# Reshaping a nanobody against 3-deoxy-manno-octulosonate cytidylyltransferase

A single lysine supplies the only positively charged side chain in this site on bacterial 3-deoxy-manno-octulosonate cytidylyltransferase. Around it lies a mostly helical surface, where valine, isoleucines and a tyrosine mix with polar residues. All structures and binding outcomes here are computed predictions, not measurements.

Target sequence: MKIGFLITARLKSSRLPFKILKDLNGKKVIERIIDRAKEVDDISEIVLCTSTNPQDKPLIDIAKKNDIYYFNGSEEDVLQRLLSASQLYSMDYIVGITADNPLFTIYYSNRIVDEFKRNNYDYIKLKGLPLGCATYGMKVKALETICAVKNIVDTEIWGPLIDRPELFNIKTIEVDQFLRRPDYRLTLDYIEDYVLLNNIYKNVPFKNVIKLYDVIDYLDQNPEIVSINSNCTQLNLDDKTLKIIEKNFLDNIKTINKIKEEIYSQ

Starting nanobody: QVQLQESGGGLVQPGGSLRLSCAASGTGFNLNVAGWYRQAPGKERELVASILSNDDRFYAESVEGRFTISRDNVKNTLYLQMNSLKPEDTAMYYCRDYASRSWGQGTQVTVSS

Modelled complex:
């Protein structure tokens, strides 16, 4: 069983240019993410998944400097990029995060890995963490299935493709009460997010990687810091789009099941 | 309850300067973590500058080197010094106290020849 860790990264950003190259107390955002990924147990490879766009070439240099692997693929098709990287390194399962999440959970990433070792889940998701702290787990055959299905249901939005209990064996891990802060925002999109994350990295002591437990404790004691990005919004799929995706699945469920059975028989 | 009152806006030519003030009153504010925002017509409200309790200061890329945030905790006032103003700086400017999560009512800045 081979479990990889995939970091999805692009330098293109509309609200905060080159945001993942910004400094967090002496290291770039992307380097903080790489350091955290190295602390996840029983990972065969860490792969920085970026595009072939020349703008993204510095990310390849960063991967080499930090002794991790890289994959450069489709600029627009994130699902295909993830699948191609997974297959190149012969992975059976992945744990994944986007490069705008420098405070992703190490503890629950290890729980995802343990669940794949013990159980035959296709998709593992975390519930209750601050925005930007959750990783996901996916079986590579499930990723291959949704890559094959996305053109049939005419969507490239991978959440609605994978979160299908009629197709996949799904585990939801509800996090411990102390870490349960779904209203905290710890992702990097707006300048307010950077101000908050920079403050955390300067004020929460750590040696190699910052501990999410210590971050939550700090934020609980400093509500004015929490409020820095409280007005920032996360974009969600609208109900109309979700209904169209649901209809397309229902209309094509026989074909979708056949594709899954063919992939899983290998 | 917190009240924040902005002042110092106005009409100015490109290359000019303005100093915005935000006077805080009431209970529940401390201006230890505070910021200035702006909103141009048809655009989202965006952070322009912030100041934290240890005097760390952050600026939007579009204003860095031209704007300076400061505060006077004796006067309970937040300031924004705006130099080398450009037409794209035209907006309603708002202050925010993060401890109380309060907004001011805004002061208009218009940069036009």
């Amino acid at each position: 069983m081979k479990i990889g860790f995939l970091i999805t990264a692009r330098l293109k950003s509309s609200r905060l240019p080159f945001k993942i190259l910004k400094d967090l107390n002496g290291k770039k955002v992307i380097e903080r993410i790489i350091d955290r990924a190295k602390e996840v147990d029983d990972i065969s490879e860490i792969v920085l998944c970026t595009s072939t766009n020349p703008q993204d070439k510095p990310l390849i240099d960063i991967a080499k400097k930090n002794d991790i692997y890289y994959f450069n693929g489709s600029e627009e098709d994130v699902l295909q990029r993830l699948l191609s990287a997974s297959q190149l390194y012969s992975m059976d399962y992945i744990v994944g995060i986007t490069a705008d999440n420098p405070l992703f959970t190490i503890y629950y990433s290890n729980r995802i890995v343990d669940e794949f070792k013990r159980n035959n889940y296709d998709y593992i998701k975390l519930k209750g963490l601050p925005l930007g702290c959750a990783t996901y787990g996916m079986k590579v055959k499930a990723l291959e299935t949704i890559c094959a299905v996305k053109n049939i249901v005419d969507t490239e939005i991978w959440g609605p493709l994978i979160d299908r209990p009629e197709l996949f064996n799904i585990k939801t891990i509800e996090v411990d009460q102390f870490l349960r802060r779904p209203d905290y925002r710890l992702t990097l999109d707006y300048i307010e997010d950077y101000v908050l994350l920079n403050n955390i990295y300067k004020n929460v002591p750590f040696k190699n990687v910052i501990k999410l437990y210590d971050v939550i404790d700090y934020l609980d004691q400093n509500p004015e810091i929490v409020s820095i990005n409280s007005n920032c919004t996360q974009l969600n799929l609208d109900d109309k789009t979700l209904k169209i995706i649901e209809k397309n699945f229902l209309d094509n469920i026989k074909t979708i099941n056949k594709i899954k059975e063919e992939i899983y028989s290998q | 309850q917190v009240q924040l009152q902005e002042s110092g806006g106005g009409l100015v030519q490109p290359g000019g300067s303005l100093r915005l003030s935000c006077a805080a009153s009431g209970t529940g504010f401390n201006l230890n973590v505070a910021g200035w925002y702006r909103q141009a017509p048809g655009k989202e409200r965006e952070l322009v500058a912030s100041i934290l309790s240890n005097d760390d200061r952050f600026y939007a890329e579009s204003v860095e080197g031209r704007f300076t945030i400061s505060r006077d905790n004796v006067k309970n006032t937040l300031y924004l010094q705006m130099n080398s103003l450009k037409p794209e700086d035209t907006a309603m400017y708002y202050c925010r106290d993060y401890a109380s999560r309060s907004w001011g009512q805004g002061t208009q800045v218009t940069v036009s020849s």

Numbering runs sequentially along each chain, not by an antibody scheme. Replacements are always in the nanobody, and each mutant is compared with the parent, the best design so far.

Initially, the nanobody's Leu47, Leu52 and Phe58 cover a helical stretch from the target's Ile191 to Asn199, while its Asp56 pairs with the target's Lys202. Its Val33 and Tyr98 meet a second stretch, from Glu224 to Ile228.

## Asp56→Asn/Phe58→Ile/Arg101→Glu

The short version for this mutant: much worse predicted binding. The model cannot place it reliably. In the parent, Asp56 forms a salt bridge with the target's Lys202, Phe58 rests on Tyr194, Val195 and Asn198, and Arg101 lies against Ser227. The mutant removes a charge, removes a ring and reverses another charge, so no single cause can be assigned.

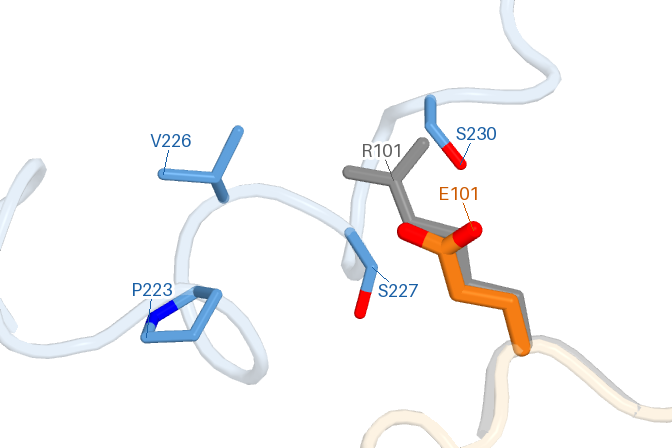
Arg101→Glu laid onto the parent's pose near the target's Pro223, Val226, Ser227 and Ser230, with the old side chain gray, the new one orange and target residues blue. Here and below, any dashes link polar atoms that lie close in one sampled model; a bond that most other predictions lack is treated as absent in the text.

## Tyr98→Phe

In the Tyr98→Phe mutant, the predicted interaction with the target is preserved. Without its hydroxyl, this CDR3 residue loses contact with the target's Glu224 but still touches Ile228. Its hydrogen bond to Ser227 survives because it comes from the backbone. The hydroxyl appears dispensable, but with no gain the parent stays.

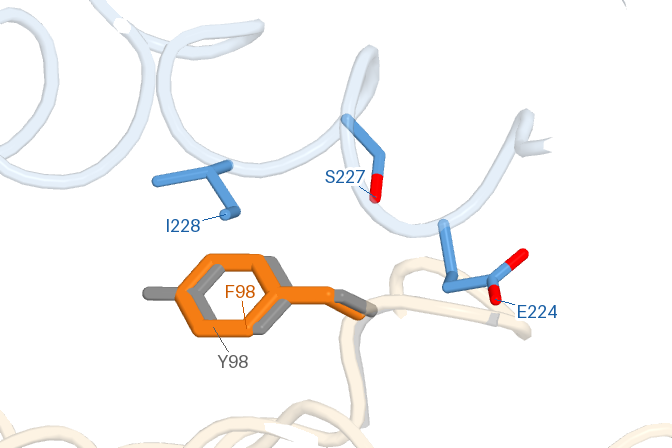
Tyr98→Phe beside the target's Glu224, Ser227 and Ile228.

## Leu52→Arg

The Leu52→Arg mutant looks, by prediction, like a far worse binder than the parent. No dependable pose emerges. Leu52, in CDR2, normally sits against the target's Val195 and Asn199. Arginine plausibly fits badly here, bringing a long, charged side chain to a nonpolar contact not far from the positive Lys202.

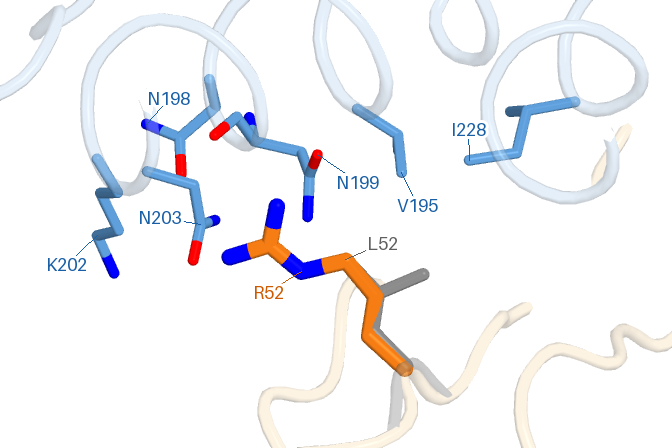
Leu52→Arg laid onto the parent's pose among the target's Val195, Asn198, Asn199, Lys202 and Ile228.

## Phe58→Ile

For Phe58→Ile, the short version is better predicted binding. Isoleucine at this CDR2 position meets the same target residues as the ring did: Tyr194, Val195 and Asn198. The contacts alone therefore do not explain the gain, though a compact, branched hydrophobe may fit the helix more comfortably. This mutant becomes the parent.

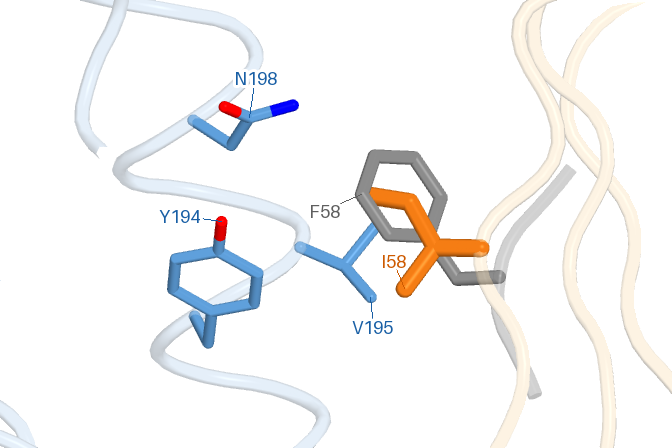
Phe58→Ile against the target's Tyr194, Val195 and Asn198.

## Val33→Leu/Ile58→Thr/Arg101→Gly

In this mutant, the modelled interaction is greatly weakened. Val33, in CDR1, touches the target's Glu224, Ile225 and Ile228, whereas leucine keeps only Glu224. Thr58 trades Asn198 for Ile191, and Gly101 lets go of Ser227.

The nanobody's framework Tyr37 also loses the parent's hydrogen bond to the target's Glu192. New contacts, from Leu52 to the target's Ile228 and from Glu61 to its Pro17, apparently fail to compensate.

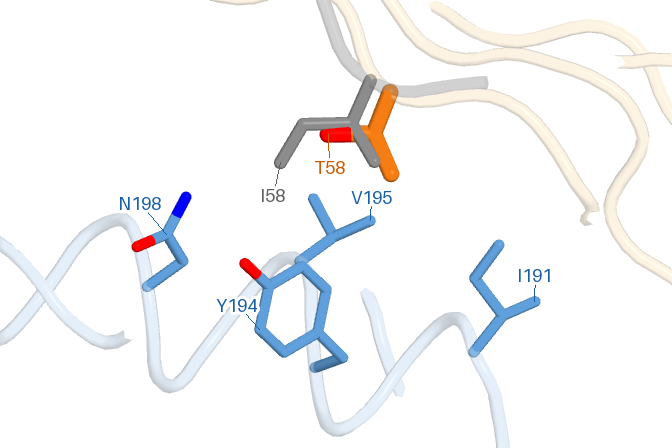
Ile58→Thr beside the target's Ile191, Tyr194, Val195 and Asn198.

## Ile58→Asp/Arg96→Glu

This mutant is predicted to be a much poorer binder than the parent, and its placement is uncertain. Aspartate puts a charge where Ile58 covers the target's Tyr194 and Val195, which would be costly to shield from water. Glutamate reverses the charge of Arg96, a CDR3 residue that in this parent only grazes the target's Ser227, Ser230 and Asn231. Either replacement could be responsible.

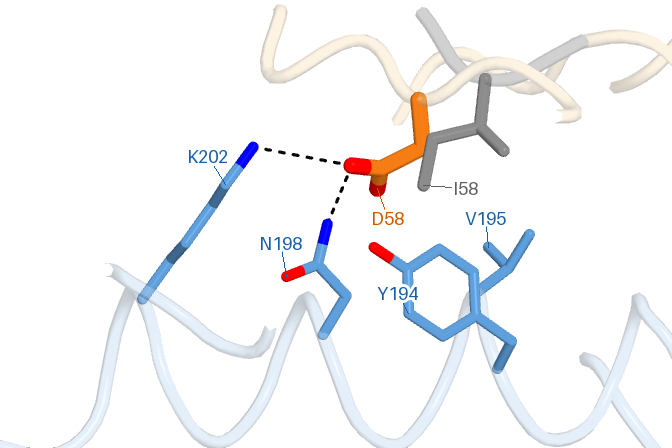
Ile58→Asp near the target's Tyr194, Val195, Asn198 and Lys202.

## Val33→Leu/Ile58→Phe/Arg96→Lys

In brief, this combination is expected to bind far worse. Leu33 again misses the target's Ile225 and Ile228, while Phe58 keeps the usual partners of that position. Lys96 gains hydrogen bonds to the target's Ser230 and the backbone of Ser227.

The nanobody's Tyr37 switches its hydrogen bond from the target's Glu192 to the backbone of Ile228, and Leu52 leaves Asn199. This suggests a shifted interface, and it shows that extra hydrogen bonds need not improve a design.

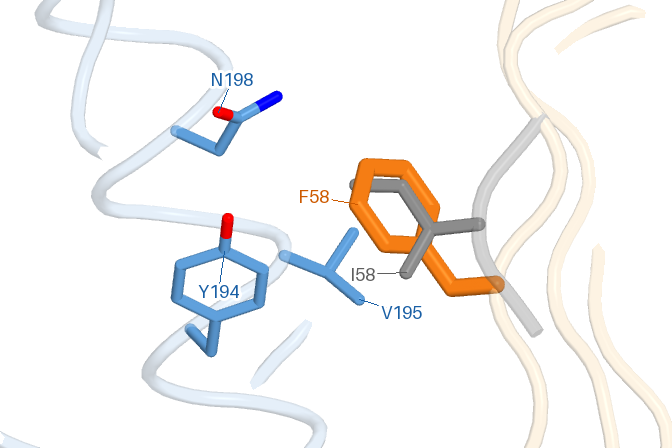
Ile58→Phe against the target's Tyr194, Val195 and Asn198.

## Leu52→Thr/Arg96→Ser/Tyr98→Asp

Here the computed interaction is sharply weakened, and no reliable complex forms. All the replacements shorten side chains. Thr52 offers less nonpolar surface to the target's Val195, Ser96 lacks arginine's reach, and Asp98 puts a charge where a ring covered the target's Ile228. Lost hydrophobic contact is a reasonable, though unisolated, explanation.

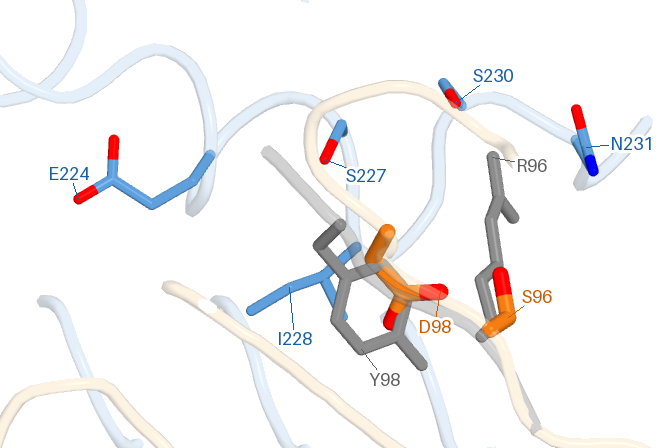
Tyr98→Asp and Arg96→Ser laid onto the parent's pose near the target's Glu224, Ser227, Ile228, Ser230 and Asn231.

## Arg96→His

The Arg96→His mutant looks like a far worse binder in the prediction, which cannot settle on a pose. Arg96's light contact with the target's Ser227, Ser230 and Asn231 does not explain so large an effect. Its length or charge may matter, or it may support the shape of CDR3. A residue with little direct contact is not necessarily free to change.

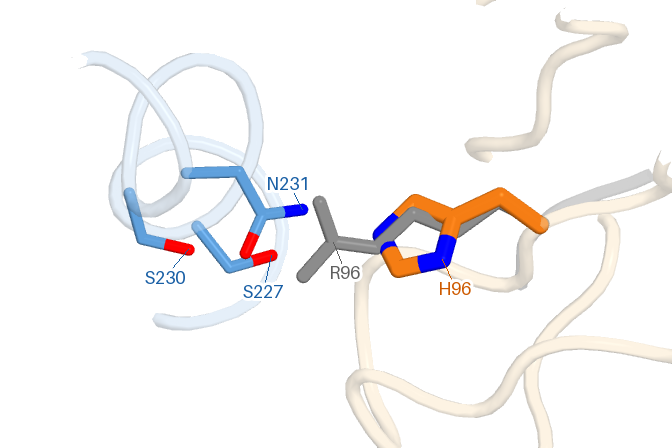
Arg96→His near the target's Ser227, Ser230 and Asn231.

## Val33→Ile/Leu52→Tyr/Tyr59→Phe

The short version: binding is predicted to be much weaker, with no trustworthy placement. Ile33 and Tyr52 add bulk where the parent already meets the target's Ile225, Ile228, Val195 and Asn199. Phe59 removes a hydroxyl from a residue that only brushes the target's Ile191. Crowding is plausible, but the contributions cannot be separated.

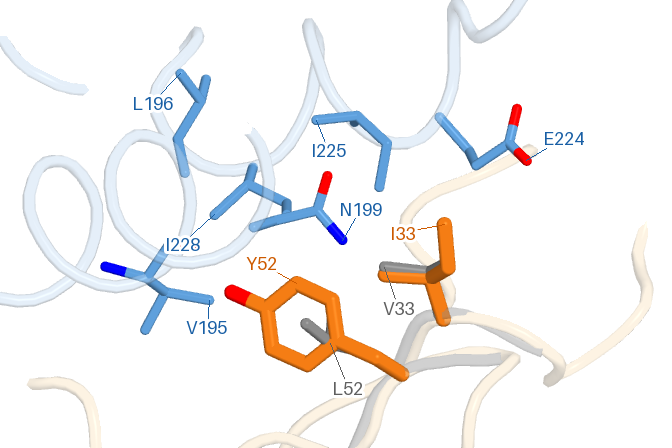
Leu52→Tyr and Val33→Ile laid onto the parent's pose near the target's Val195, Leu196, Asn199, Ile225 and Ile228.

## Val33→Ile

With Val33→Ile alone, the predicted interaction is weakened. Like leucine, isoleucine keeps the target's Glu224 but loses Ile225 and Ile228, while the nanobody's Ile58 picks up the target's Ile191. That a larger side chain reaches less of the target suggests that it does not fit and nudges the nanobody aside.

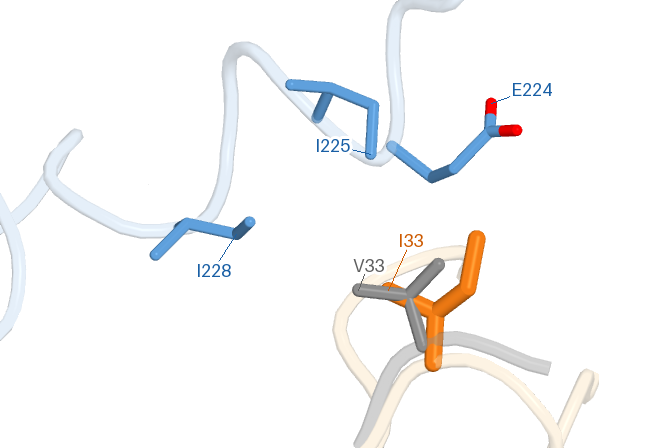
Val33→Ile beside the target's Glu224, Ile225 and Ile228.

## Asn54→Asp/Tyr98→Phe

This mutant is expected to be a better binder than the parent. Asn54, in CDR2, has no lasting target contact, whereas Asp54 just reaches the target's Asn203. Nearby, the nanobody's Asp56 gains a hydrogen bond to the target's Asn198. Phe98 keeps the backbone bond to Ser227 and the contact with Ile228.

Tyr98→Phe was neutral on an earlier parent, which hints that Asp54 helps, but it is not tested alone. Both replacements are carried forward.

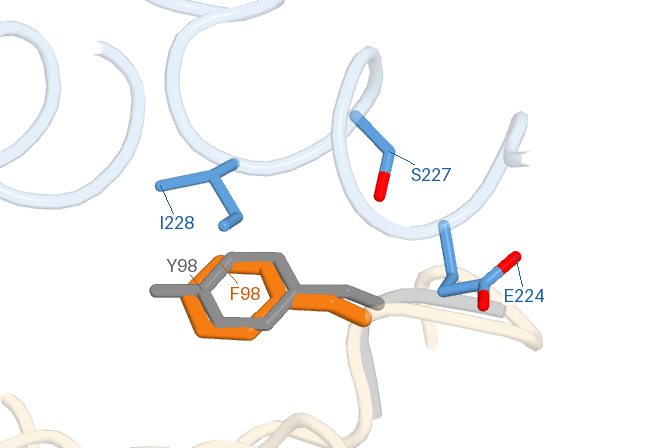
Tyr98→Phe beside the target's Glu224, Ser227 and Ile228.

## Val33→Leu/Ile58→Phe/Arg101→Gly

For this trio, the computed verdict is far worse binding. The model finds no convincing arrangement. The mutant enlarges the side chain facing the target's Ile225 and Ile228, restores the less favored ring over Tyr194 and Val195, and removes the side chain touching Ser227. Each replacement has appeared in other mutants predicted to bind worse, but their shares here are unknown.

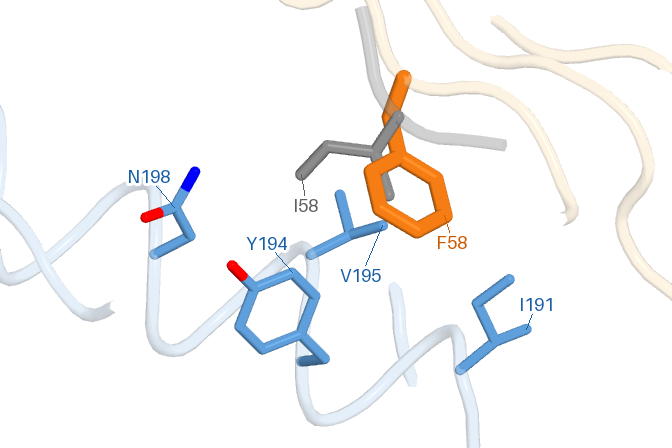
Ile58→Phe near the target's Ile191, Tyr194, Val195 and Asn198.

## Asp56→Ala/Phe98→Ile

In this mutant, the modelled interaction is severely weakened and the pose is unresolved. Alanine can make neither Asp56's hydrogen bond to the target's Asn198 nor its salt bridge with Lys202. Isoleucine remains hydrophobic, but may not cover the target's Ile228 as Phe98's flat ring does. Either loss could matter.

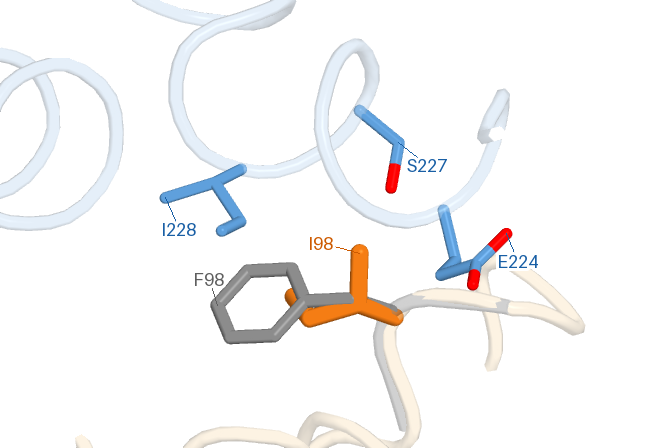
Phe98→Ile laid onto the parent's pose beside the target's Glu224, Ser227 and Ile228.

## Phe29→Ser/Asn30→Thr/Asp56→Asn

This mutant looks, by prediction, like a better binder than the parent. Asn56 gives up the salt bridge but hydrogen-bonds to both the target's Asn198 and Lys202, as an amide can donate and accept. The nanobody's Asp54 now forms a hydrogen bond to the target's Asn203.

Positions 29 and 30, in CDR1, make no steady target contact before or after, though they could act through loop shape. The salt bridge is evidently dispensable in this setting, and all the replacements pass into the new parent.

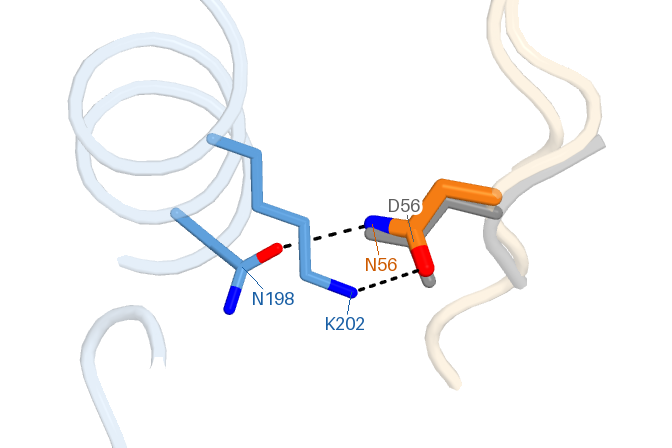
Asp56→Asn beside the target's Asn198 and Lys202.

## Leu52→Ile/Asn56→Asp/Arg101→Gly

The short version for this set: binding is expected to be much worse. Ile52 leaves the target's Val195 and picks up Ile225, keeping Asn199 and Ile228. Asp56 bonds to Asn199 instead of Asn198 and Lys202, so restoring the charge does not restore the salt bridge. Gly101 loses Ser227.

The nanobody's Asp55 gains a backbone bond to the target's Lys202, but Asp54 loses Asn203 and Ile58 loses Asn198. CDR2 seems to have slipped along the helix.

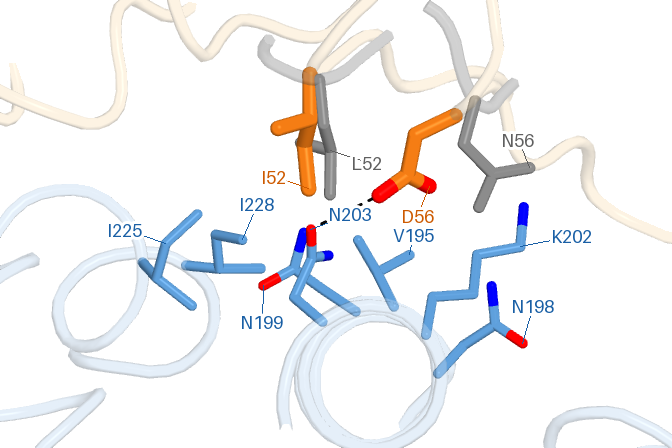
Leu52→Ile and Asn56→Asp near the target's Val195, Asn198, Asn199, Lys202, Ile225 and Ile228.

## Val33→Ala

In the Val33→Ala mutant, the predicted interaction is preserved. Alanine keeps the target's Glu224 and loses Ile225 and Ile228. Meanwhile the nanobody's Arg96 gains hydrogen bonds to Ser230 and the backbone of Ser227, and Arg101 gains one to Ser227.

Isoleucine lost the same contacts and fared worse, so excess bulk may be the greater problem here, or the new bonds may compensate. The parent keeps Val33.

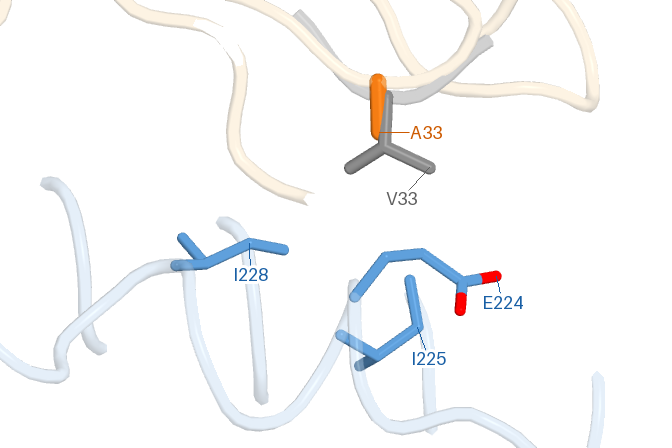
Val33→Ala beside the target's Glu224, Ile225 and Ile228.

## The resulting design

The best design carries Phe29→Ser/Asn30→Thr/Asn54→Asp/Asp56→Asn/Phe58→Ile/Tyr98→Phe. It is predicted to bind far better than the starting nanobody, with a confidently modelled interface.

Final nanobody: QVQLQESGGGLVQPGGSLRLSCAASGTGSTLNVAGWYRQAPGKERELVASILSDDNRIYAESVEGRFTISRDNVKNTLYLQMNSLKPEDTAMYYCRDFASRSWGQGTQVTVSS

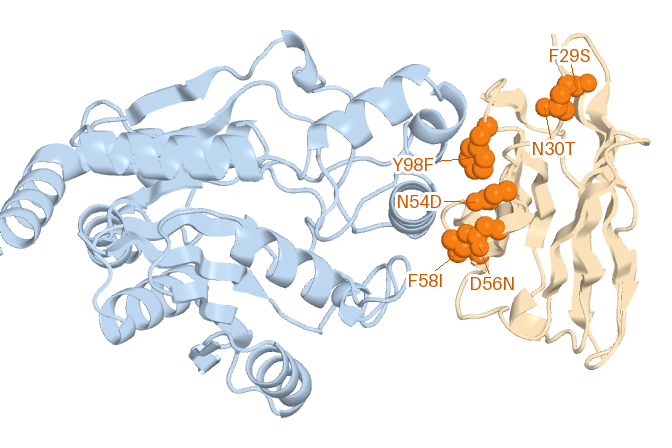
The whole final complex, with the target pale blue, the nanobody pale orange and side chains that differ from the start as orange spheres.

## What this target wants from a binder

The predictions favor moderately sized hydrophobes over the target's Val195: leucine at nanobody position 52 and isoleucine, rather than phenylalanine, at 58. Framework Leu47 and Tyr37 extend the interface to the target's Ile191 and Glu192. Toward the target's Asn198, Lys202 and Asn203, the predictions favor short hydrogen-bonding side chains, Asn56 and Asp54, although each arrived alongside other replacements.

Facing the target's Glu224 to Ile228, the favored nanobody residues are valine or alanine at 33 and an aromatic ring at 98, whose backbone bonds to Ser227. Arg96 is best retained. So is Arg101, though it was only ever changed in combinations.

The predictions argue against extra bulk at 33, arginine at 52 and histidine at 96. Less directly, they discourage polar or charged residues at 58, acidic residues in CDR3, and replacements that add hydrogen bonds at the expense of the existing fit.